# Mutating a nanobody against an IS630 family transposase

The target is an IS630 family transposase from Pseudomonas.

Target sequence: MSAQDIVLSPEESAELSRRTRSATISQRDGRRARVILLAAQGCSRVEIARLVGFSLRSVTLWCKRFQEQGLDGLIVSAPQTPPSKK

Starting nanobody, numbered sequentially along the chain: QVQLVESGGGLVQAGGSLRLSCAASGNIVNINSVGWYRQTPGSQRELVATIKSKSLGRAGNTNYVDSVKGRFTISGDNAKNTVYLQMSSLKPEDTAVYYCNLLQIDRPSGALDLYWGQGTQVTVSS

A model of the two together, with the target as the first chain:
């Protein structure tokens, strides 16, 4: 079981929840937040992809970026250059 | 707005048992999942166990961190909007503040909201 992949603080939980409900937040940012909330609660990457409407590759990317960079990892647009420091 | 209240913590000798309860109240609409987490000072919260709503009261869609498998059981009671963590064969390293959380879908917006309880202390003496 990979129950430890993503663990959220109360502050991260509140911010991610906010992103999923705001009409003024881009739909892209809202979908990324949904990925992380579902992953934190043990949903498989395949099921998340289906529920959120992302590819499995995209789900894996956003989970990895969150694990490495927290909330800041979700704000960045599609990378044009690799993160040099992670 | 959902409120979670944990109870059942306390002091227990190693080898002992406790049952934690997480009672949910407020505007509960569509629960996706409930989880139990724990935290020691200076560390991040650690996932302990989760249960998906369609499996409340069943073992089928439960997950456990390896260190508690075979010792802890998560279960639910839909009639009481309560989730339990039965802890057996407790060890000193299980000492922590235990938190529950609840993920629900907020209708009509379709948003996902994650709520946390305030925590209950579990202390396991050797």
């Amino acid at each position: 079981m990979s129950a430890q992949d993503i663990v959220l603080s109360p502050e991260e939980s509140a911010e991610l929840s906010r992103r999923t409900r705001s009409a003024t937040i881009s739909q892209r940012d809202g979908r990324r937040a949904r990925v992380i909330l579902l992953a934190a609660q043990g949903c498989s990457r395949v099921e998340i992809a289906r529920l959120v409407g992302f590819s499995l590759r995209s789900v894996t990317l956003w989970c990895k970026r969150f694990q490495e960079q927290g909330l800041d990892g979700l704000i960045v647009s599609a990378p044009q250059t690799p993160p040099s420091k992670k | 707005q959902v409120q979670l209240v944990e109870s059942g913590g306390g002091l227990v000798q190693a080898g002992g048992s406790l049952r934690l309860s997480c009672a949910a109240s407020g505007n509960i609409v569509n629960i996706n999942s409930v989880g139990w987490y724990r935290q020691t000072p200076g560390s991040q919260r650690e996932l302990v166990a989760t249960i998906k709503s369609k499996s409340l009261g069943r073992a089928g869609n439960t997950n456990y961190v390896d260190s508690v498998k075979g010792r802890f059981t998560i279960s639910g009671d839909n009639a009481k909007n309560t989730v339990y963590l039965q802890m057996s064969s407790l060890k000193p390293e299980d000492t922590a503040v235990y938190y529950c959380n609840l993920l629900q879908i907020d209708r009509p917006s379709g948003a996902l909201d994650l709520y946390w309880g305030q925590g209950t202390q579990v202390t396991v003496s050797s």

All structures and binding outcomes here come from computation, not from experiment.

## Trial 1: Thr50Gly/Leu103Asp/Gly110Ala

Problem: How does Thr50Gly/Leu103Asp/Gly110Ala, spanning CDR2 and CDR3, compare with the starting baseline?

Solution: It ranks far lower, with no reliable pose. Binder Leu103 originally rests against target Leu37 and Gln41, while the other mutated residues only graze the target. A charge beside a leucine is plausibly costly, though the mutations cannot be separated.

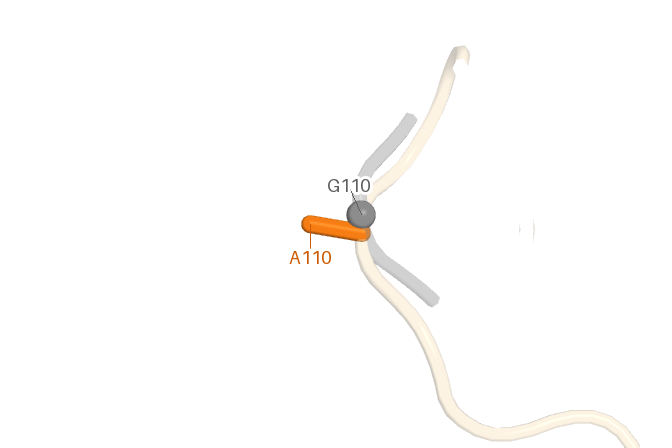
Gly110Ala overlaid on the earlier pose, with no target residue near enough to draw; close-ups show old side chains gray, new ones orange and target residues blue. These views use one predicted model apiece and draw its polar contacts as dashes; the text follows the consensus of the predictions, so the two can differ.

## Trial 2: Ser33Leu/Leu114Val

Problem: What does Ser33Leu/Leu114Val do in CDR1 and CDR3?

Solution: The prediction puts it far behind, without a dependable pose. In the baseline, Ser33 hydrogen-bonds to target Gln41, and Leu114 lies against target Ser13, Leu37 and Gln41. Valine may be too short, or leucine too bulky at 33.

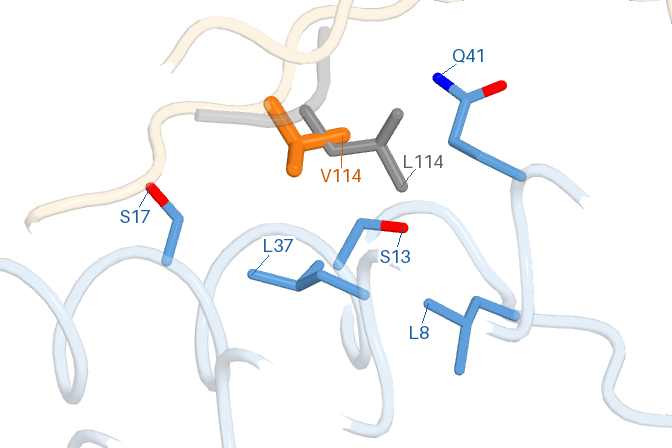
Leu114Val with target Leu8, Ser13, Ser17, Leu37 and Gln41.

## Trial 3: Gly35Tyr/Leu103Thr

Problem: How does Gly35Tyr/Leu103Thr fare?

Solution: It is a much poorer predicted binder and cannot be placed with confidence. Binder Gly35 skims target Gln41, perhaps leaving no room for a ring. Threonine also offers target Leu37 less nonpolar surface than leucine does.

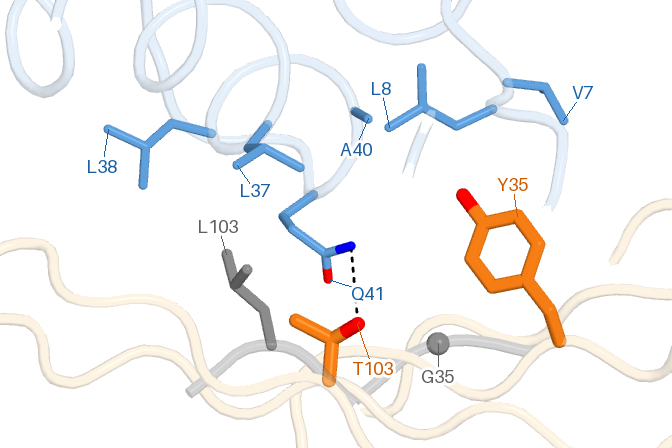
Gly35Tyr/Leu103Thr with target Val7, Leu8, Leu37, Leu38, Ala40 and Gln41.

## Trial 4: Leu102Arg/Asp113Asn

Problem: What follows from making CDR3 more positive with Leu102Arg/Asp113Asn?

Solution: The pair is expected to reduce affinity. Binder Asp113's salt bridge to target Arg21 becomes a hydrogen bond, and Arg102, like the leucine, only brushes target Gln41. Extra packing appears at target Thr20, Leu38 and Cys43, but apparently does not compensate.

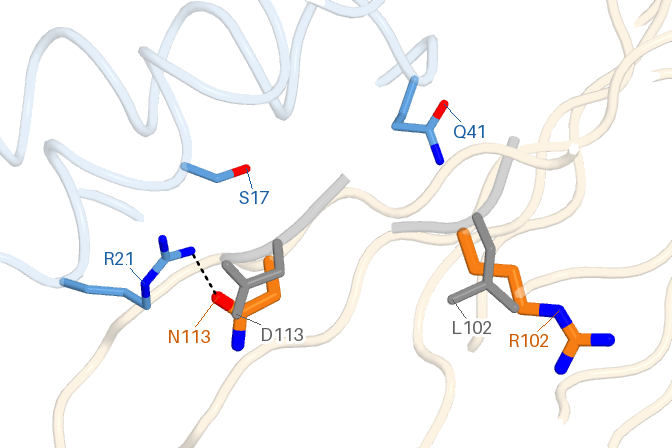
Leu102Arg/Asp113Asn with target Ser17, Arg21 and Gln41.

## Trial 5: Leu102Lys/Asp113Asn

Problem: Does Leu102Lys/Asp113Asn behave differently?

Solution: It ranks far below the baseline, with no trustworthy pose. Only binder position 102 differs from the previous trial, so lysine seems less tolerated than arginine. That position's marginal contact does not explain why.

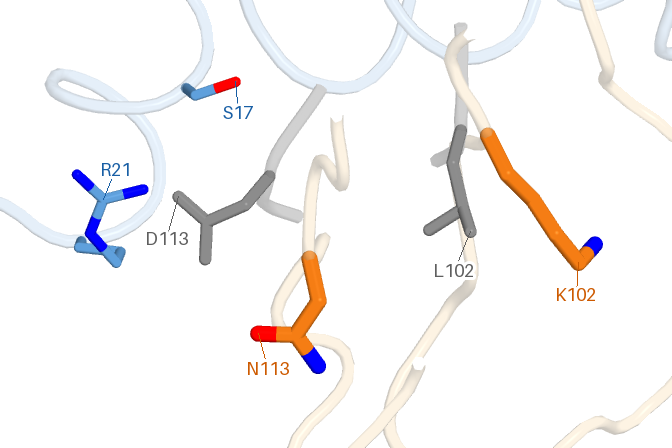
Leu102Lys/Asp113Asn with target Ser17 and Arg21.

## Trial 6: Lys52Asn/Asn101Leu

Problem: What is the effect of Lys52Asn/Asn101Leu in CDR2 and CDR3?

Solution: It is greatly inferior by the score, and its placement is uncertain. Asparagine cannot reproduce binder Lys52's salt bridge to target Glu47, nor can leucine replace binder Asn101's hydrogen bond to target Gln41. Either loss may matter.

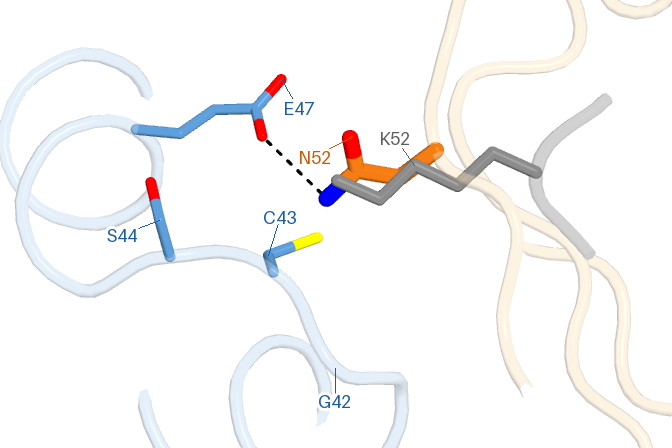
Lys52Asn with target Gly42, Cys43, Ser44 and Glu47.

## Trial 7: Thr50Asn

Problem: What does Thr50Asn do alone in CDR2?

Solution: It is expected to enhance affinity and becomes the baseline. Threonine hardly reaches target Gln41, whereas the longer asparagine hydrogen-bonds to its backbone, a likely source of the gain. Binder Lys52 loses its salt bridge, which therefore looks dispensable.

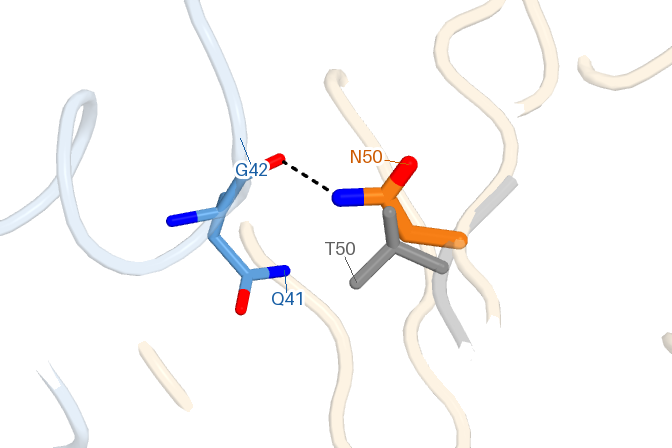
Thr50Asn with target Gln41 and Gly42.

## Trial 8: Ser33Ala/Arg107Leu/Pro108Ser

Problem: Where does Ser33Ala/Arg107Leu/Pro108Ser rank?

Solution: It ranks far lower and yields no convincing pose. Alanine cannot keep binder Ser33's hydrogen bond to target Gln41. The other mutated residues, in CDR3, have no lasting target contact, so any effect of theirs may be indirect.

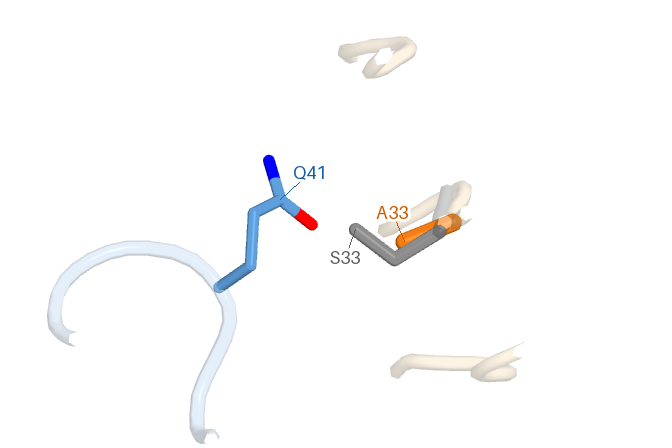
Ser33Ala with target Gln41.

## Trial 9: Leu102His/Leu112Ile/Asp113Gly

Problem: How does CDR3 respond to Leu102His/Leu112Ile/Asp113Gly?

Solution: The variant comes out behind in the prediction. Binder Ile112 keeps leucine's contacts with target Arg34, Leu37 and Leu38 and adds a backbone hydrogen bond to target Ser17. Binder Gly113 gives up the salt bridge to target Arg21, and binder His102 remains peripheral. No single cause is isolated.

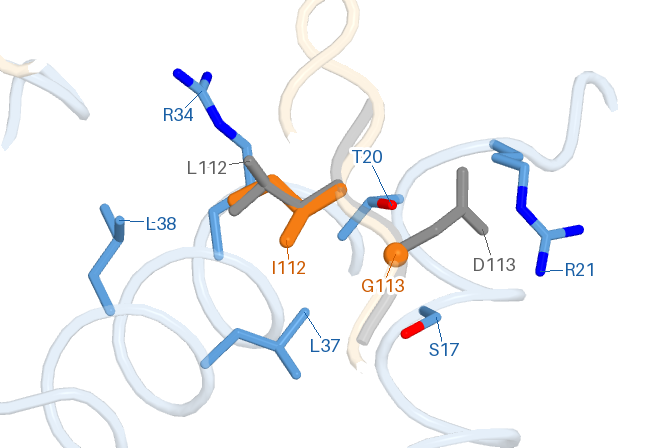
Leu112Ile/Asp113Gly with target Ser17, Thr20, Arg21, Arg34, Leu37 and Leu38.

## Trial 10: Ser33Ala/Pro108Ser/Leu112Met

Problem: What happens with Ser33Ala/Pro108Ser/Leu112Met?

Solution: This is a better predicted binder and the new baseline. Binder Ala33 trades a hydrogen bond for packing against target Gln41, while Ser108 stays clear of the target. Flexible Met112 retains the patch at target Arg34, Leu37 and Leu38 and gains a backbone hydrogen bond to target Ser17. Trial 8 shares two of these mutations, suggesting that Arg107Leu hurts, Leu112Met helps, or both.

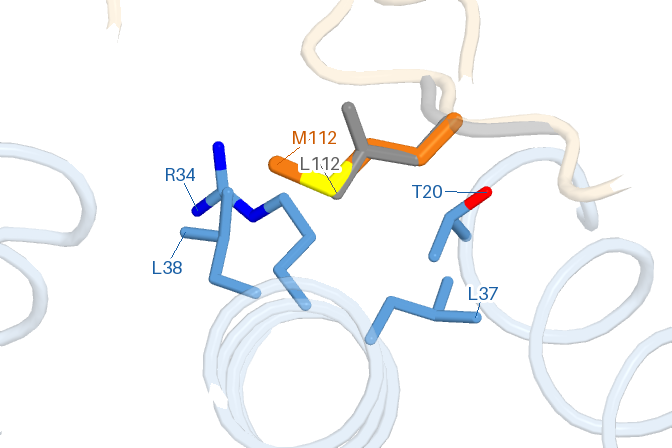
Leu112Met with target Thr20, Arg34, Leu37 and Leu38.

## Trial 11: Ser55Tyr/Leu56Phe/Asp113Tyr

Problem: What do the aromatic rings of Ser55Tyr/Leu56Phe/Asp113Tyr bring?

Solution: They are expected to reduce affinity sharply. Binder Leu56 nestles against target Leu38 and Cys43 in the baseline, but neither new CDR2 ring holds a contact. Binder Tyr113 leans on target Arg21 without a salt bridge. The lost CDR2 packing may contribute.

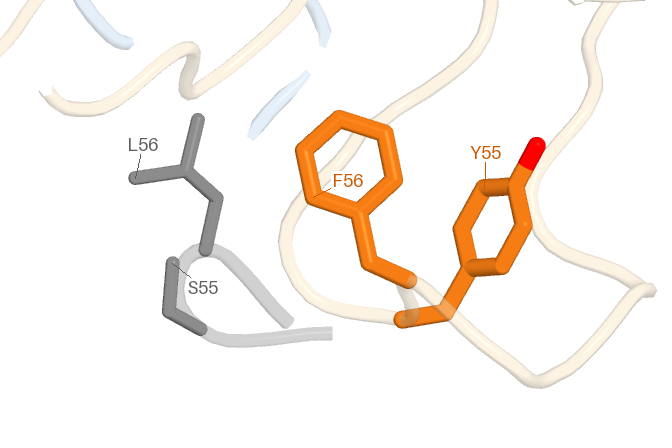
Ser55Tyr/Leu56Phe with the old binder overlaid on the new pose and no target residue near enough to draw.

## Trial 12: Ser55Trp

Problem: What about a single CDR2 ring, Ser55Trp?

Solution: It ranks about level, so the baseline stands. Tryptophan settles against target Leu51, which serine scarcely reaches, but binder Leu56 loses target Leu38. The changes may cancel.

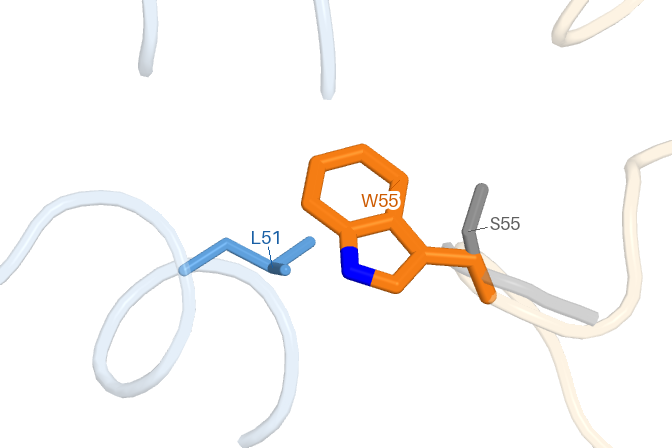
Ser55Trp with target Leu51.

## Trial 13: Ala33Lys

Problem: How does a positive charge in CDR1, Ala33Lys, fare?

Solution: Predicted affinity is essentially unchanged, and alanine stays. Binder Lys33 makes a backbone hydrogen bond with target Gln41, and binder Leu103 gains target Leu37 and Leu38. Perhaps offsetting this, binder Asn50 loses its hydrogen bond and Lys52 its packing against target Gly42 and Cys43.

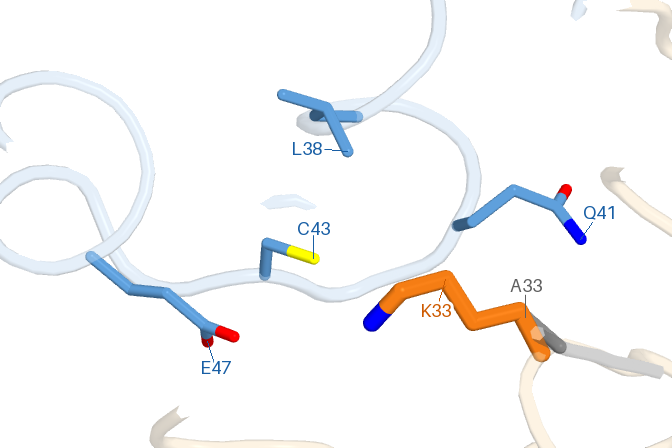
Ala33Lys with target Leu38, Gln41, Cys43 and Glu47.

## Trial 14: Leu56Pro/Leu103Ser/Asp113Ser

Problem: What results from Leu56Pro/Leu103Ser/Asp113Ser?

Solution: It falls far behind in the prediction, with no credible pose. It removes the leucines that meet target Leu38, Cys43 and Gln41, along with the charge paired to target Arg21. Lost nonpolar packing is a plausible cause.

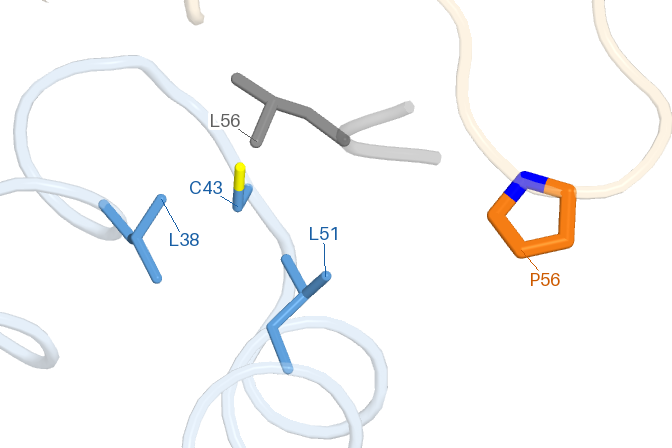
Leu56Pro overlaid on the earlier pose, with target Leu38, Cys43 and Leu51.

## Trial 15: Val34Ala/Asp113Gly

Problem: What comes of trimming side chains with Val34Ala/Asp113Gly?

Solution: The pair is superior by the score and becomes the baseline. Binder Ala34, like valine, only skims target Gln41, and Gly113 surrenders the salt bridge. Binder Met112 gains a backbone hydrogen bond to target Arg21, and binder Lys52 bonds to the backbone of target Gly42, while binder Asn50 loses its bond to target Gln41. Glycine may let the loop settle, but it also appears in lower-ranked trial 9, so context seems to matter.

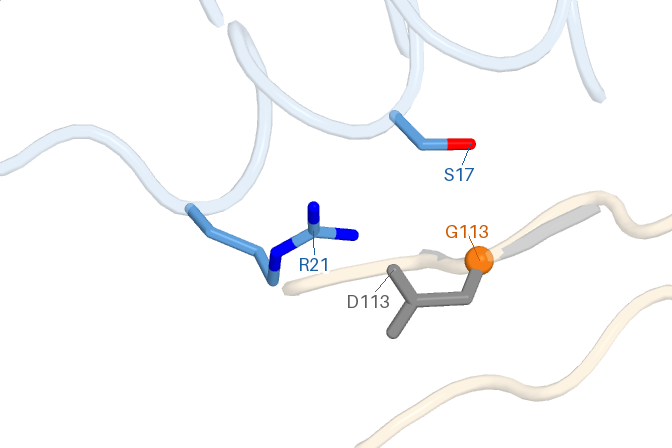
Asp113Gly with target Ser17 and Arg21.

## Trial 16: Gly35Leu/Leu56Met

Problem: How does Gly35Leu/Leu56Met compare?

Solution: It is a far poorer predicted binder. Binder Leu35 presses on target Gln41, and Met56 keeps target Leu38 but loses Cys43. Some polar contacts return, yet framework Tyr37 loses its hydrogen bond to the backbone of target Ala40, and framework Arg45 leaves target Pro10. Bulk at 35 may displace the framework, consistent with trial 3.

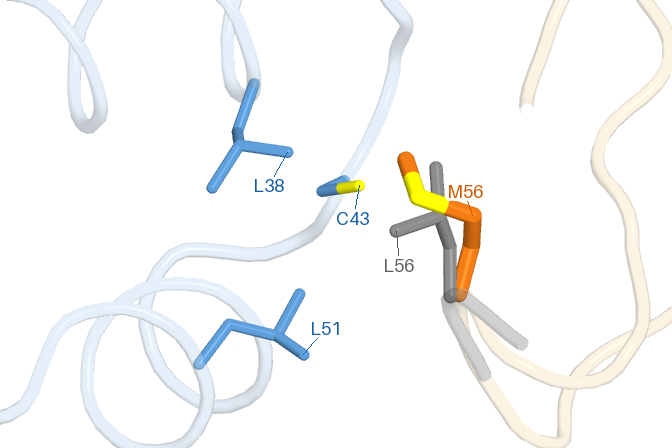
Leu56Met with target Leu38, Cys43 and Leu51.

## Trial 17: Leu114Trp

Problem: What does enlarging a CDR3 residue with Leu114Trp do?

Solution: It is expected to reduce affinity greatly. Tryptophan keeps leucine's contacts and adds target Leu8 and Ala40. Binder Asn50 regains its bond to target Gln41, while binder Lys52 loses its bond to target Gly42. These contacts do not explain so large a drop, though the ring may strain a site sized for leucine.

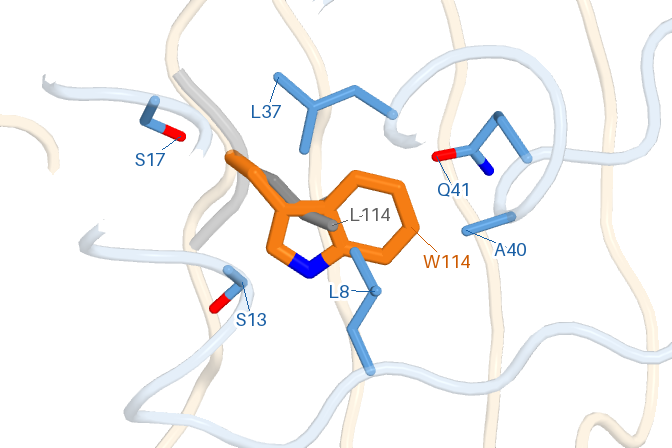
Leu114Trp with target Leu8, Ser13, Ser17, Leu37, Ala40 and Gln41.

## The resulting design

The best design comes from trial 15 and carries Ser33Ala/Val34Ala/Thr50Asn/Pro108Ser/Leu112Met/Asp113Gly. It ranks far above the start, with a confidently predicted interface.

Final sequence: QVQLVESGGGLVQAGGSLRLSCAASGNIVNINAAGWYRQTPGSQRELVANIKSKSLGRAGNTNYVDSVKGRFTISGDNAKNTVYLQMSSLKPEDTAVYYCNLLQIDRSSGAMGLYWGQGTQVTVSS

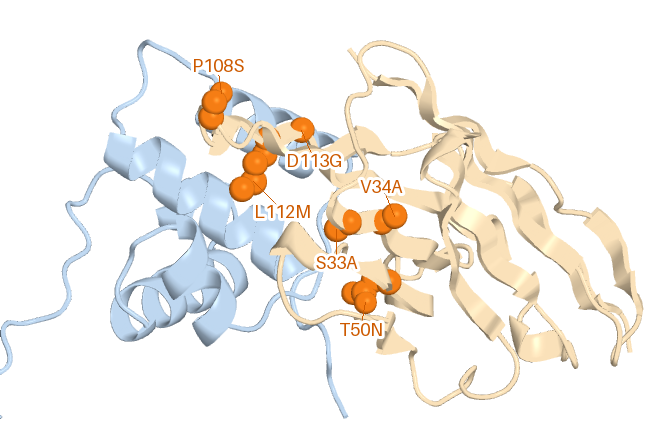
The final complex, with the target pale blue, the binder pale orange and side chains that differ from the start as orange spheres.

## What the predictions favor

This target favors nonpolar side chains of moderate size on its helices. Binder Met112 covers target Thr20, Arg34, Leu37 and Leu38, and binder Leu114 meets target Ser13, Leu37 and Gln41. Binder Leu56 lies against target Leu38 and Cys43, while binder Ala33 and Leu103 touch target Gln41.

Hydrogen bonds complete the predicted fit. The backbone at binder 112 and 114 engages target Ser17, Thr20 and Arg21. Binder Asn101 bonds to target Gln41, and binder Asn50 now bonds to target Gln4. Binder Lys52 and Tyr37 reach the backbone of target Gly42 and Ala40 respectively, and framework Trp116 engages target Pro10 and Ser13. Neither original salt bridge appears necessary.

The predictions argue against tryptophan at binder 114. They also disfavor valine there, bulk at 35, polar residues at 102 or 103, and replacing Leu56, although those changes appear only alongside other mutations. Above all, they favor preserving the overall fit, since added contacts alone do not reliably raise predicted affinity.